Scientist: The target is a rhodanese-like domain-containing protein from Roseobacteraceae: MLEFLEIFVGDGQGLLVDARMPDVYAAATLPGAVNLPAQTLRADNPYRDDLLTALGVRNGDHAGAFDLMFFGAGADDQDAPNALRSLLETGYPATKLKYYRGGMDNWRALGLTVAGKL

The starting binder is a nanobody, numbered sequentially along its chain: QVQLQESGGGLVQAGGSLRLSCAASEHTSGVLSEGWFRQAPGKEREFVAAITLFSGATYYADSVKGRFTISRDNAKRTQYLQMSSLKPEDTAVYYCAATLNIRLSTDYRDYDYWGQGTQVTVSS

Here is the predicted structure of the unmutated complex.
């Protein structure tokens, strides 16, 4: 798990994504994670196309888009599942989407380092 | 292409308030975050505050937290820095900045677009 995450992020092809609200992200998150709150990926966000562009989507073409691993607070949290669902609705390839179900709860339970506010 | 223009700087007494504005000259497609940096003579540009456009999340340097508030009017493509309880050490040229980077940074070198700066002088 740790070795996979190090390779996933370190190769520059993967993004570790915290789907939680910005205040909890800022307080503590997984090292190297960016924050895309689940609700910002919904169709009613006027900035969603800018996010897709930043993720590497070009006119609906996902060939250059990041592989994404979403996580939230833990196994019962819906932020990461909702974010994944929203991206699938945009046509993001399922093969580029991954889910760390254990989230922050599992990460802390393993005694691993968390990152604070940037 | 994109030009950022600050306004609202000036001379103010310690304890006073100012509101800085930063307007974009045109649509800033792909910009994910906007912020403010400041530079006093002989010092490097220092992070002051940032706002993410897609979530509205705000971030502040410890030295200004509780005194400064960043906000954005998306319809006007204008961000604001409300500065209150100003101190002489807040004296600097204030720059607005914007970044295309999905990773928010407090490092001025990670920002892609810059305004020309507006002077804020806080007298004792």
């Amino acid at each position: 798990m740790l070795e996979f995450l190090e390779i996933f992020v370190g190769d520059g092809q993967g993004l570790l994504v915290d789907a939680r609200m910005p205040d909890v992200y800022a307080a503590a998150t997984l090292p190297g994670a960016v924050n895309l709150p689940a609700q910002t990926l919904r169709a009613d966000n006027p900035y969603r196309d800018d996010l897709l562009t930043a993720l590497g989507v070009r006119n609906g073409d996902h060939a250059g888009a990041f592989d994404l691993m979403f996580f939230g607070a833990g196994a019962d949290d819906q932020d990461a599942p909702n974010a994944l669902r929203s991206l699938l609705e945009t046509g993001y390839p399922a093969t580029k989407l991954k889910y760390y179900r254990g989230g922050m709860d599992n990460w802390r339970a393993l005694g691993l380092t968390v990152a604070g506010k940037l | 292409q994109v030009q950022l223009q600050e306004s609202g700087g000036g001379l103010v007494q310690a304890g006073g308030s100012l509101r800085l504005s930063c307007a974009a000259s045109e649509h800033t497609s792909g910009v994910l975050s906007e912020g403010w940096f400041r530079q006093a003579p002989g010092k490097e540009r220092e992070f002051v505050a940032a706002i993410t456009l897609f979530s509205g999340a705000t971030y502040y340097a410890d030295s200004v937290k509780g005194r400064f508030t960043i906000s954005r009017d998306n319809a006007k493509r204008t961000q604001y820095l409300q500065m209150s309880s100003l101190k002489p050490e807040d004296t600097a040229v204030y720059y607005c900045a914007a970044t295309l980077n999905i990773r928010l940074s407090t490092d001025y070198r990670d920002y892609d677009y810059w305004g020309q700066g507006t002077q804020v002088t806080v007298s004792s």

Where does it sit?

Colleague: Against target helix residues including Y47, D50 and L51, strand residues V34 to L36, and nearby loops. Every binding verdict here comes from a predicted interface, so structures and outcomes alike are computed, not measured.

Scientist: The first trial is F54Y in CDR2, where the phenylalanine packs against target L36, T40, Y47 and L51. Is predicted binding worse?

Colleague: No, it's better, and the replacement stays. Tyrosine keeps that packing and hydrogen-bonds to the target's N35 backbone, probably anchoring the ring.

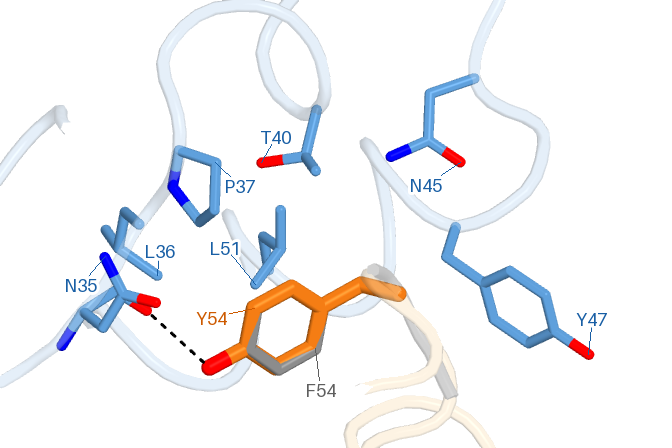
F54Y near target N35, L36, T40, Y47 and L51, with the old side chain gray, the new one orange and target residues blue. Here and below, any dashes link polar atoms that lie close in one sampled model; a bond that most other predictions lack is treated as absent in the text.

Scientist: S33N changes a CDR1 residue with no steady contact, and L104I a CDR3 residue resting on target L118. Do they impair predicted binding?

Colleague: Yes, severely. Neither new residue holds a contact, and binder R72 loses its hydrogen bond to target Y47. Isoleucine's earlier branching may fit poorly, but this trial cannot separate the two.

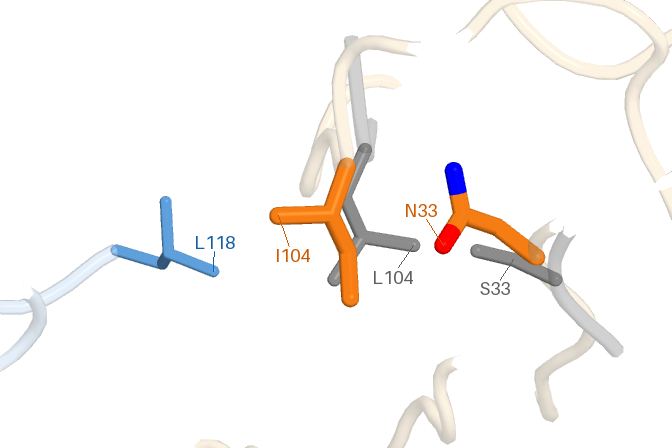
L104I and S33N, with target L118.

Scientist: In CDR2, A57 touches target P22 and Y59 touches L118. Where does A57G with Y59F land relative to the best design so far?

Colleague: Above it in the predictions, so both are kept. G57 only grazes P22, F59 packs against target Y25 and A26, and binder S55 gains target P37. CDR1 loses hydrogen bonds to target D50 and packing on A54. Trimming both side chains may let CDR2 settle closer.

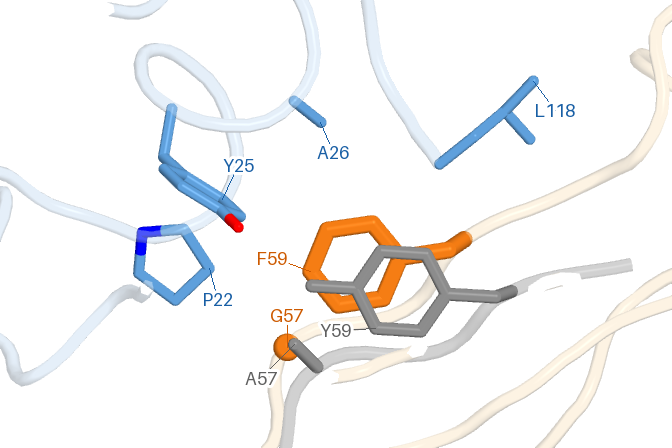
Y59F and A57G, with target P22, Y25, A26 and L118.

Scientist: Binder L32 lies against target D50 and L51, Y54 holds its patch, and T106 touches L118. Is L32R with Y54L and T106V a predicted upgrade?

Colleague: No, a large downgrade, with no reliable placement on the target. Losing the ring and its hydrogen bond, or putting a charge beside target L51, could be responsible.

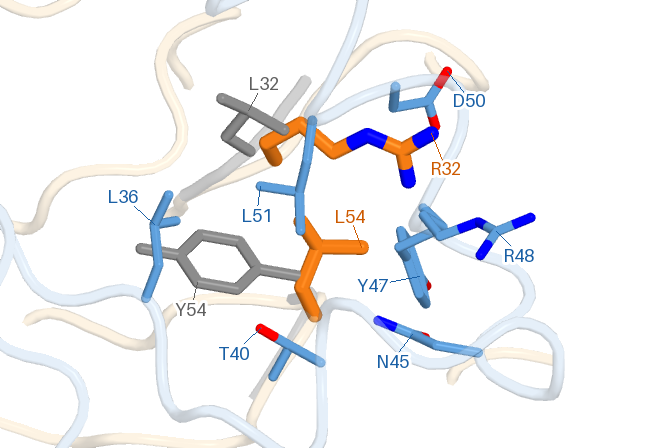
Y54L and L32R laid onto the earlier pose, near target L36, Y47, D50 and L51.

Scientist: Binder L53 packs against target Y47, while G57 and L100 brush P22 and A54 respectively. Do L53D, G57L and L100F improve the modelled fit?

Colleague: No, predicted binding worsens sharply. D53 and F100 keep the old contacts, and L57 presses on target P22 and Y25. But binder F59 loses Y25 and A26, and D62 loses a salt bridge to target K117. Leucine may crowd out F59, and aspartate may suit an aromatic neighbor poorly.

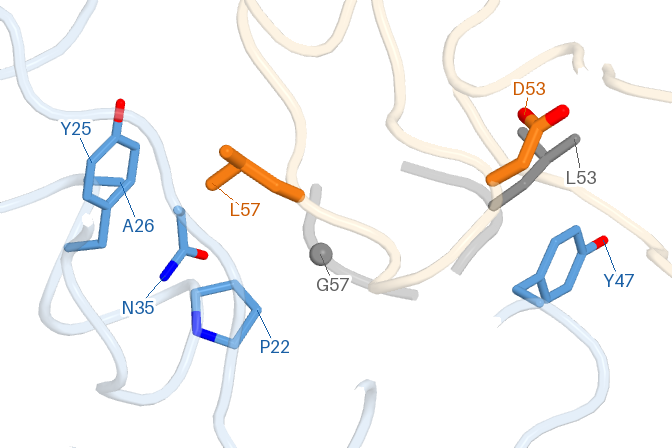
G57L and L53D, with target P22, Y25, A26 and Y47.

Scientist: Binder S55 rests on target P37. Is S55R predicted to bind worse than the best design so far?

Colleague: Yes, far worse, and its pose is uncertain. A long, charged side chain probably cannot fit where serine does.

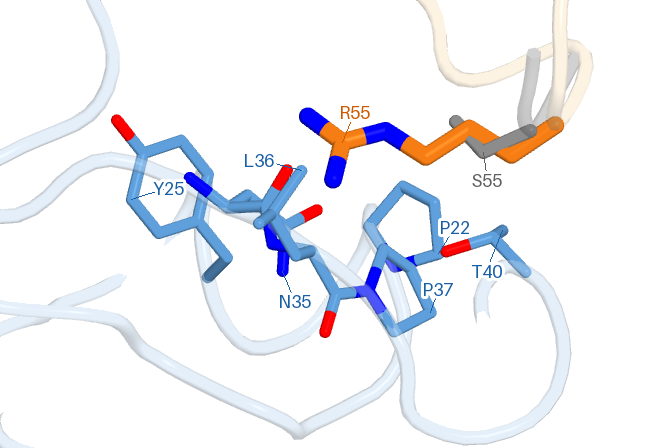
S55R laid onto the earlier pose, near target P22, N35 and P37.

Scientist: S55D changes that same P37 contact, alongside T52S at a CDR2 position with no steady partner. Does the pair impair predicted binding?

Colleague: Yes, greatly, and no convincing pose emerges. Position 55 may tolerate neither charge, though T52S could contribute.

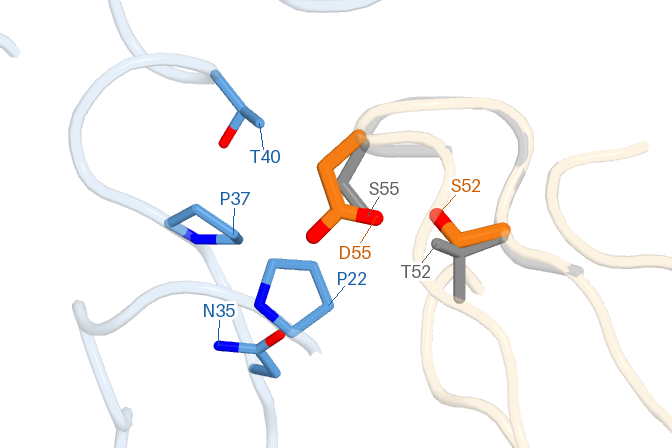
S55D and T52S laid onto the earlier pose, near target P22, N35 and P37.

Scientist: Binder L32 touches target D50 and L51, I102 touches L36 and A54, and T106 touches L118. Where do L32V, I102K and T106W land together?

Colleague: Far below the best design so far in the predictions, without a dependable pose. Lysine brings charge to a nonpolar patch, valine shortens a contact and tryptophan adds bulk; any could matter.

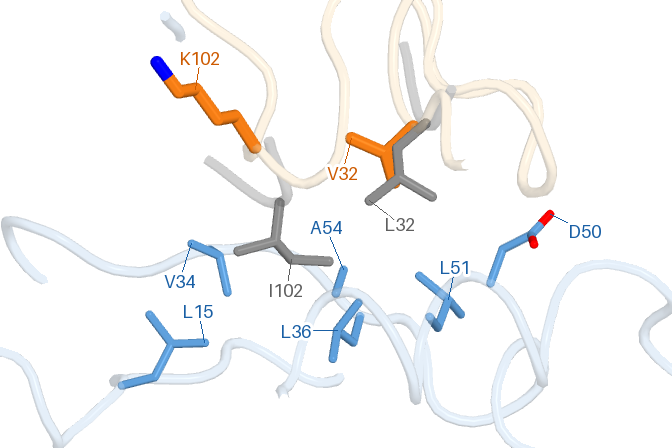
I102K and L32V laid onto the earlier pose, near target L36, D50, L51 and A54.

Scientist: Binder G30 grazes target D50, while R103 hydrogen-bonds to the target's G32 backbone and lies along V34. Is G30N with R103S a predicted upgrade?

Colleague: No, a steep downgrade, and the placement is unresolved. Serine probably lacks the reach for arginine's contacts, and losing glycine may also strain CDR1.

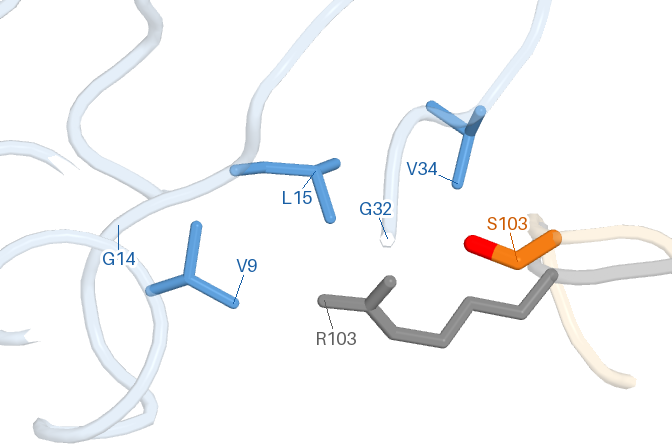
R103S laid onto the earlier pose, near target G32 and V34.

Scientist: Binder T52 has no steady partner, L100 skims target A54, and T106 packs against L118. Do T52E, L100K and T106D improve the modelled fit?

Colleague: Yes, predicted binding improves, and all three are carried forward. Yet E52 only brushes target P22 and N35, K100 still skims A54, and D106 hardly meets L118. These contacts don't explain the gain or single out a replacement.

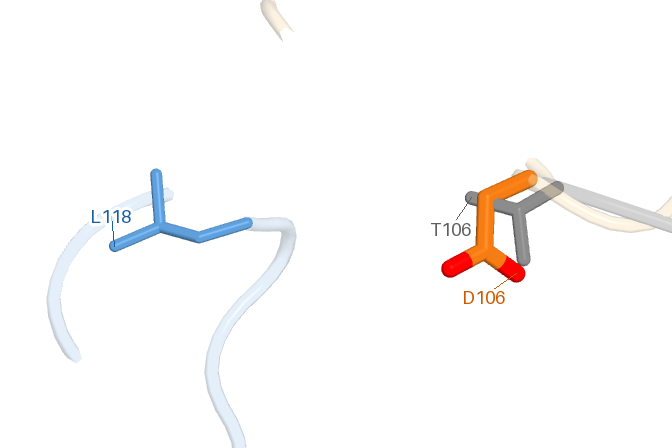
T106D, with target L118.

Scientist: Binder T28 has no steady contact, S55 touches target P37, and F59 touches Y25 and A26. Is T28I with S55T and F59Y predicted to bind worse?

Colleague: Yes, worse. I28 stays unengaged, T55 adds target P22, and Y59 adds K117 and L118, but binder I102 loses target L36. The extra bulk in CDR2 may shift the binder enough to loosen CDR3.

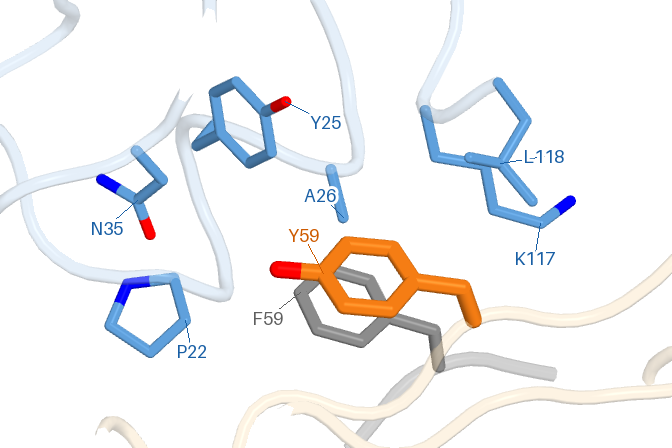
F59Y, with target Y25, A26, K117 and L118.

Scientist: Binder S29 and G57 lightly touch target D50 and P22 respectively. Do S29E and G57T impair predicted binding?

Colleague: Yes, by a wide margin. E29 packs against and hydrogen-bonds to target T53, T57 packs against P22, and CDR1 regains its D50 hydrogen bonds and A54 contact. However, binder S55 loses P37, and F59 loses Y25 and A26. As with leucine, a side chain at 57 may hold CDR2 away.

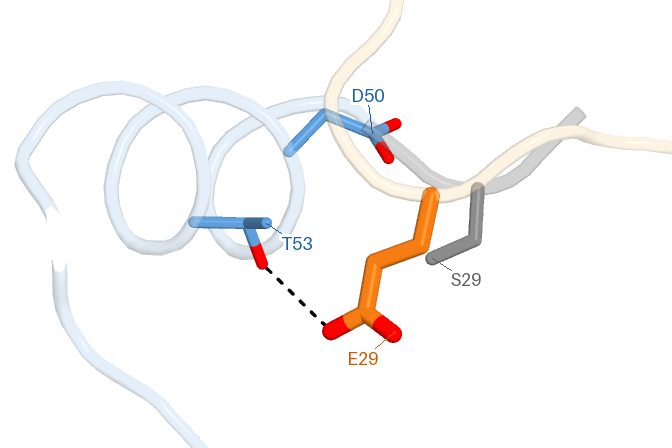
S29E near target D50 and T53, with the old binder laid onto the new pose.

Scientist: Where does S33N land alone, given that the serine has no steady partner?

Colleague: On par in the predictions, so it isn't kept. N33 is also unengaged, though binder I102 gains target L51. That points to L104I in the earlier pair, although the surrounding design has since changed.

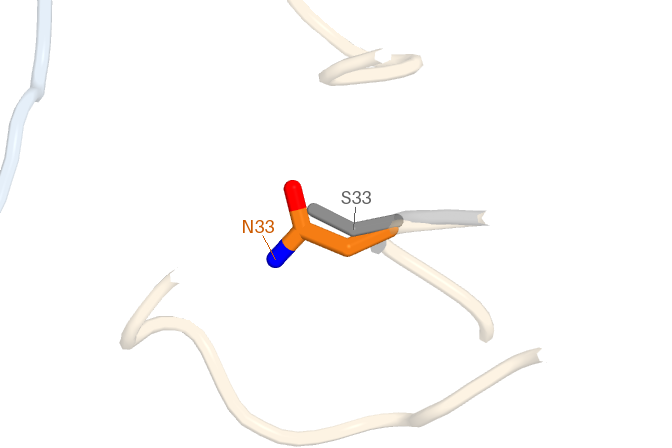
S33N, with no target residue close enough to draw.

Scientist: Is T28I alone, at another CDR1 position without steady contact, a predicted upgrade?

Colleague: No, a sideways move, and T28 stays. Isoleucine finds no partner either, so the earlier decline probably came from S55T, F59Y or both.

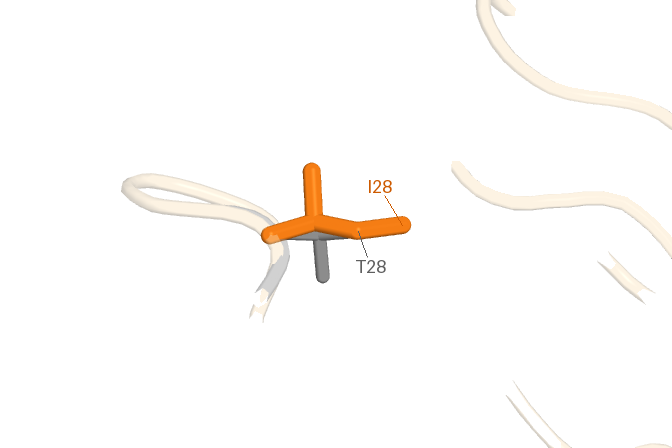
T28I, with no target residue close enough to draw.

Scientist: Binder D106 just reaches target L118. Does D106E improve the modelled fit?

Colleague: No, predicted binding is about the same, and D106 stays. The longer glutamate packs against L118, but that contact seems to add little.

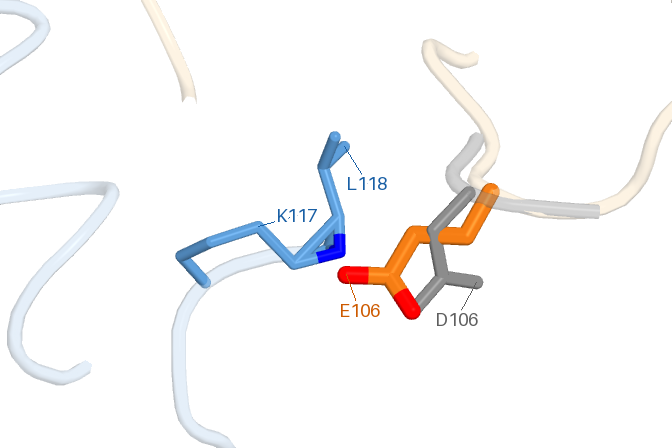
D106E, with target K117 and L118.

Scientist: Which design is best overall?

Colleague: The one carrying T52E, F54Y, A57G, Y59F, L100K and T106D. It has a confidently modelled interface and is predicted to bind far better than the start: QVQLQESGGGLVQAGGSLRLSCAASEHTSGVLSEGWFRQAPGKEREFVAAIELYSGGTFYADSVKGRFTISRDNAKRTQYLQMSSLKPEDTAVYYCAATKNIRLSDDYRDYDYWGQGTQVTVSS

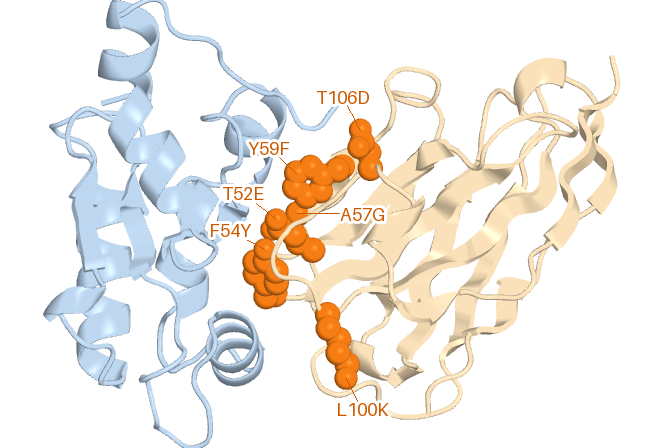
The final complex, with the target pale blue, the binder pale orange and side chains that differ from the start as orange spheres.

Scientist: What does this target want from a binder?

Colleague: The predictions favor tyrosine at binder position 54, packing against target L36, T40, Y47 and L51 while hydrogen-bonding to the N35 backbone. Nonpolar binder residues surround it: L32 on D50 and L51, L53 on Y47, and I102 on L36 and A54. Binder R103 supplies the reach to target G32 and V34. Small residues, serine at 55 and glycine at 57, appear to let F59 meet target Y25 and A26.

Charge is tolerated at the lightly engaged positions 52, 100 and 106. The predictions argue against bulk at 55 or 57, charge within the nonpolar contacts, and gaining peripheral contacts at CDR2's expense, though most of that evidence comes from combined replacements.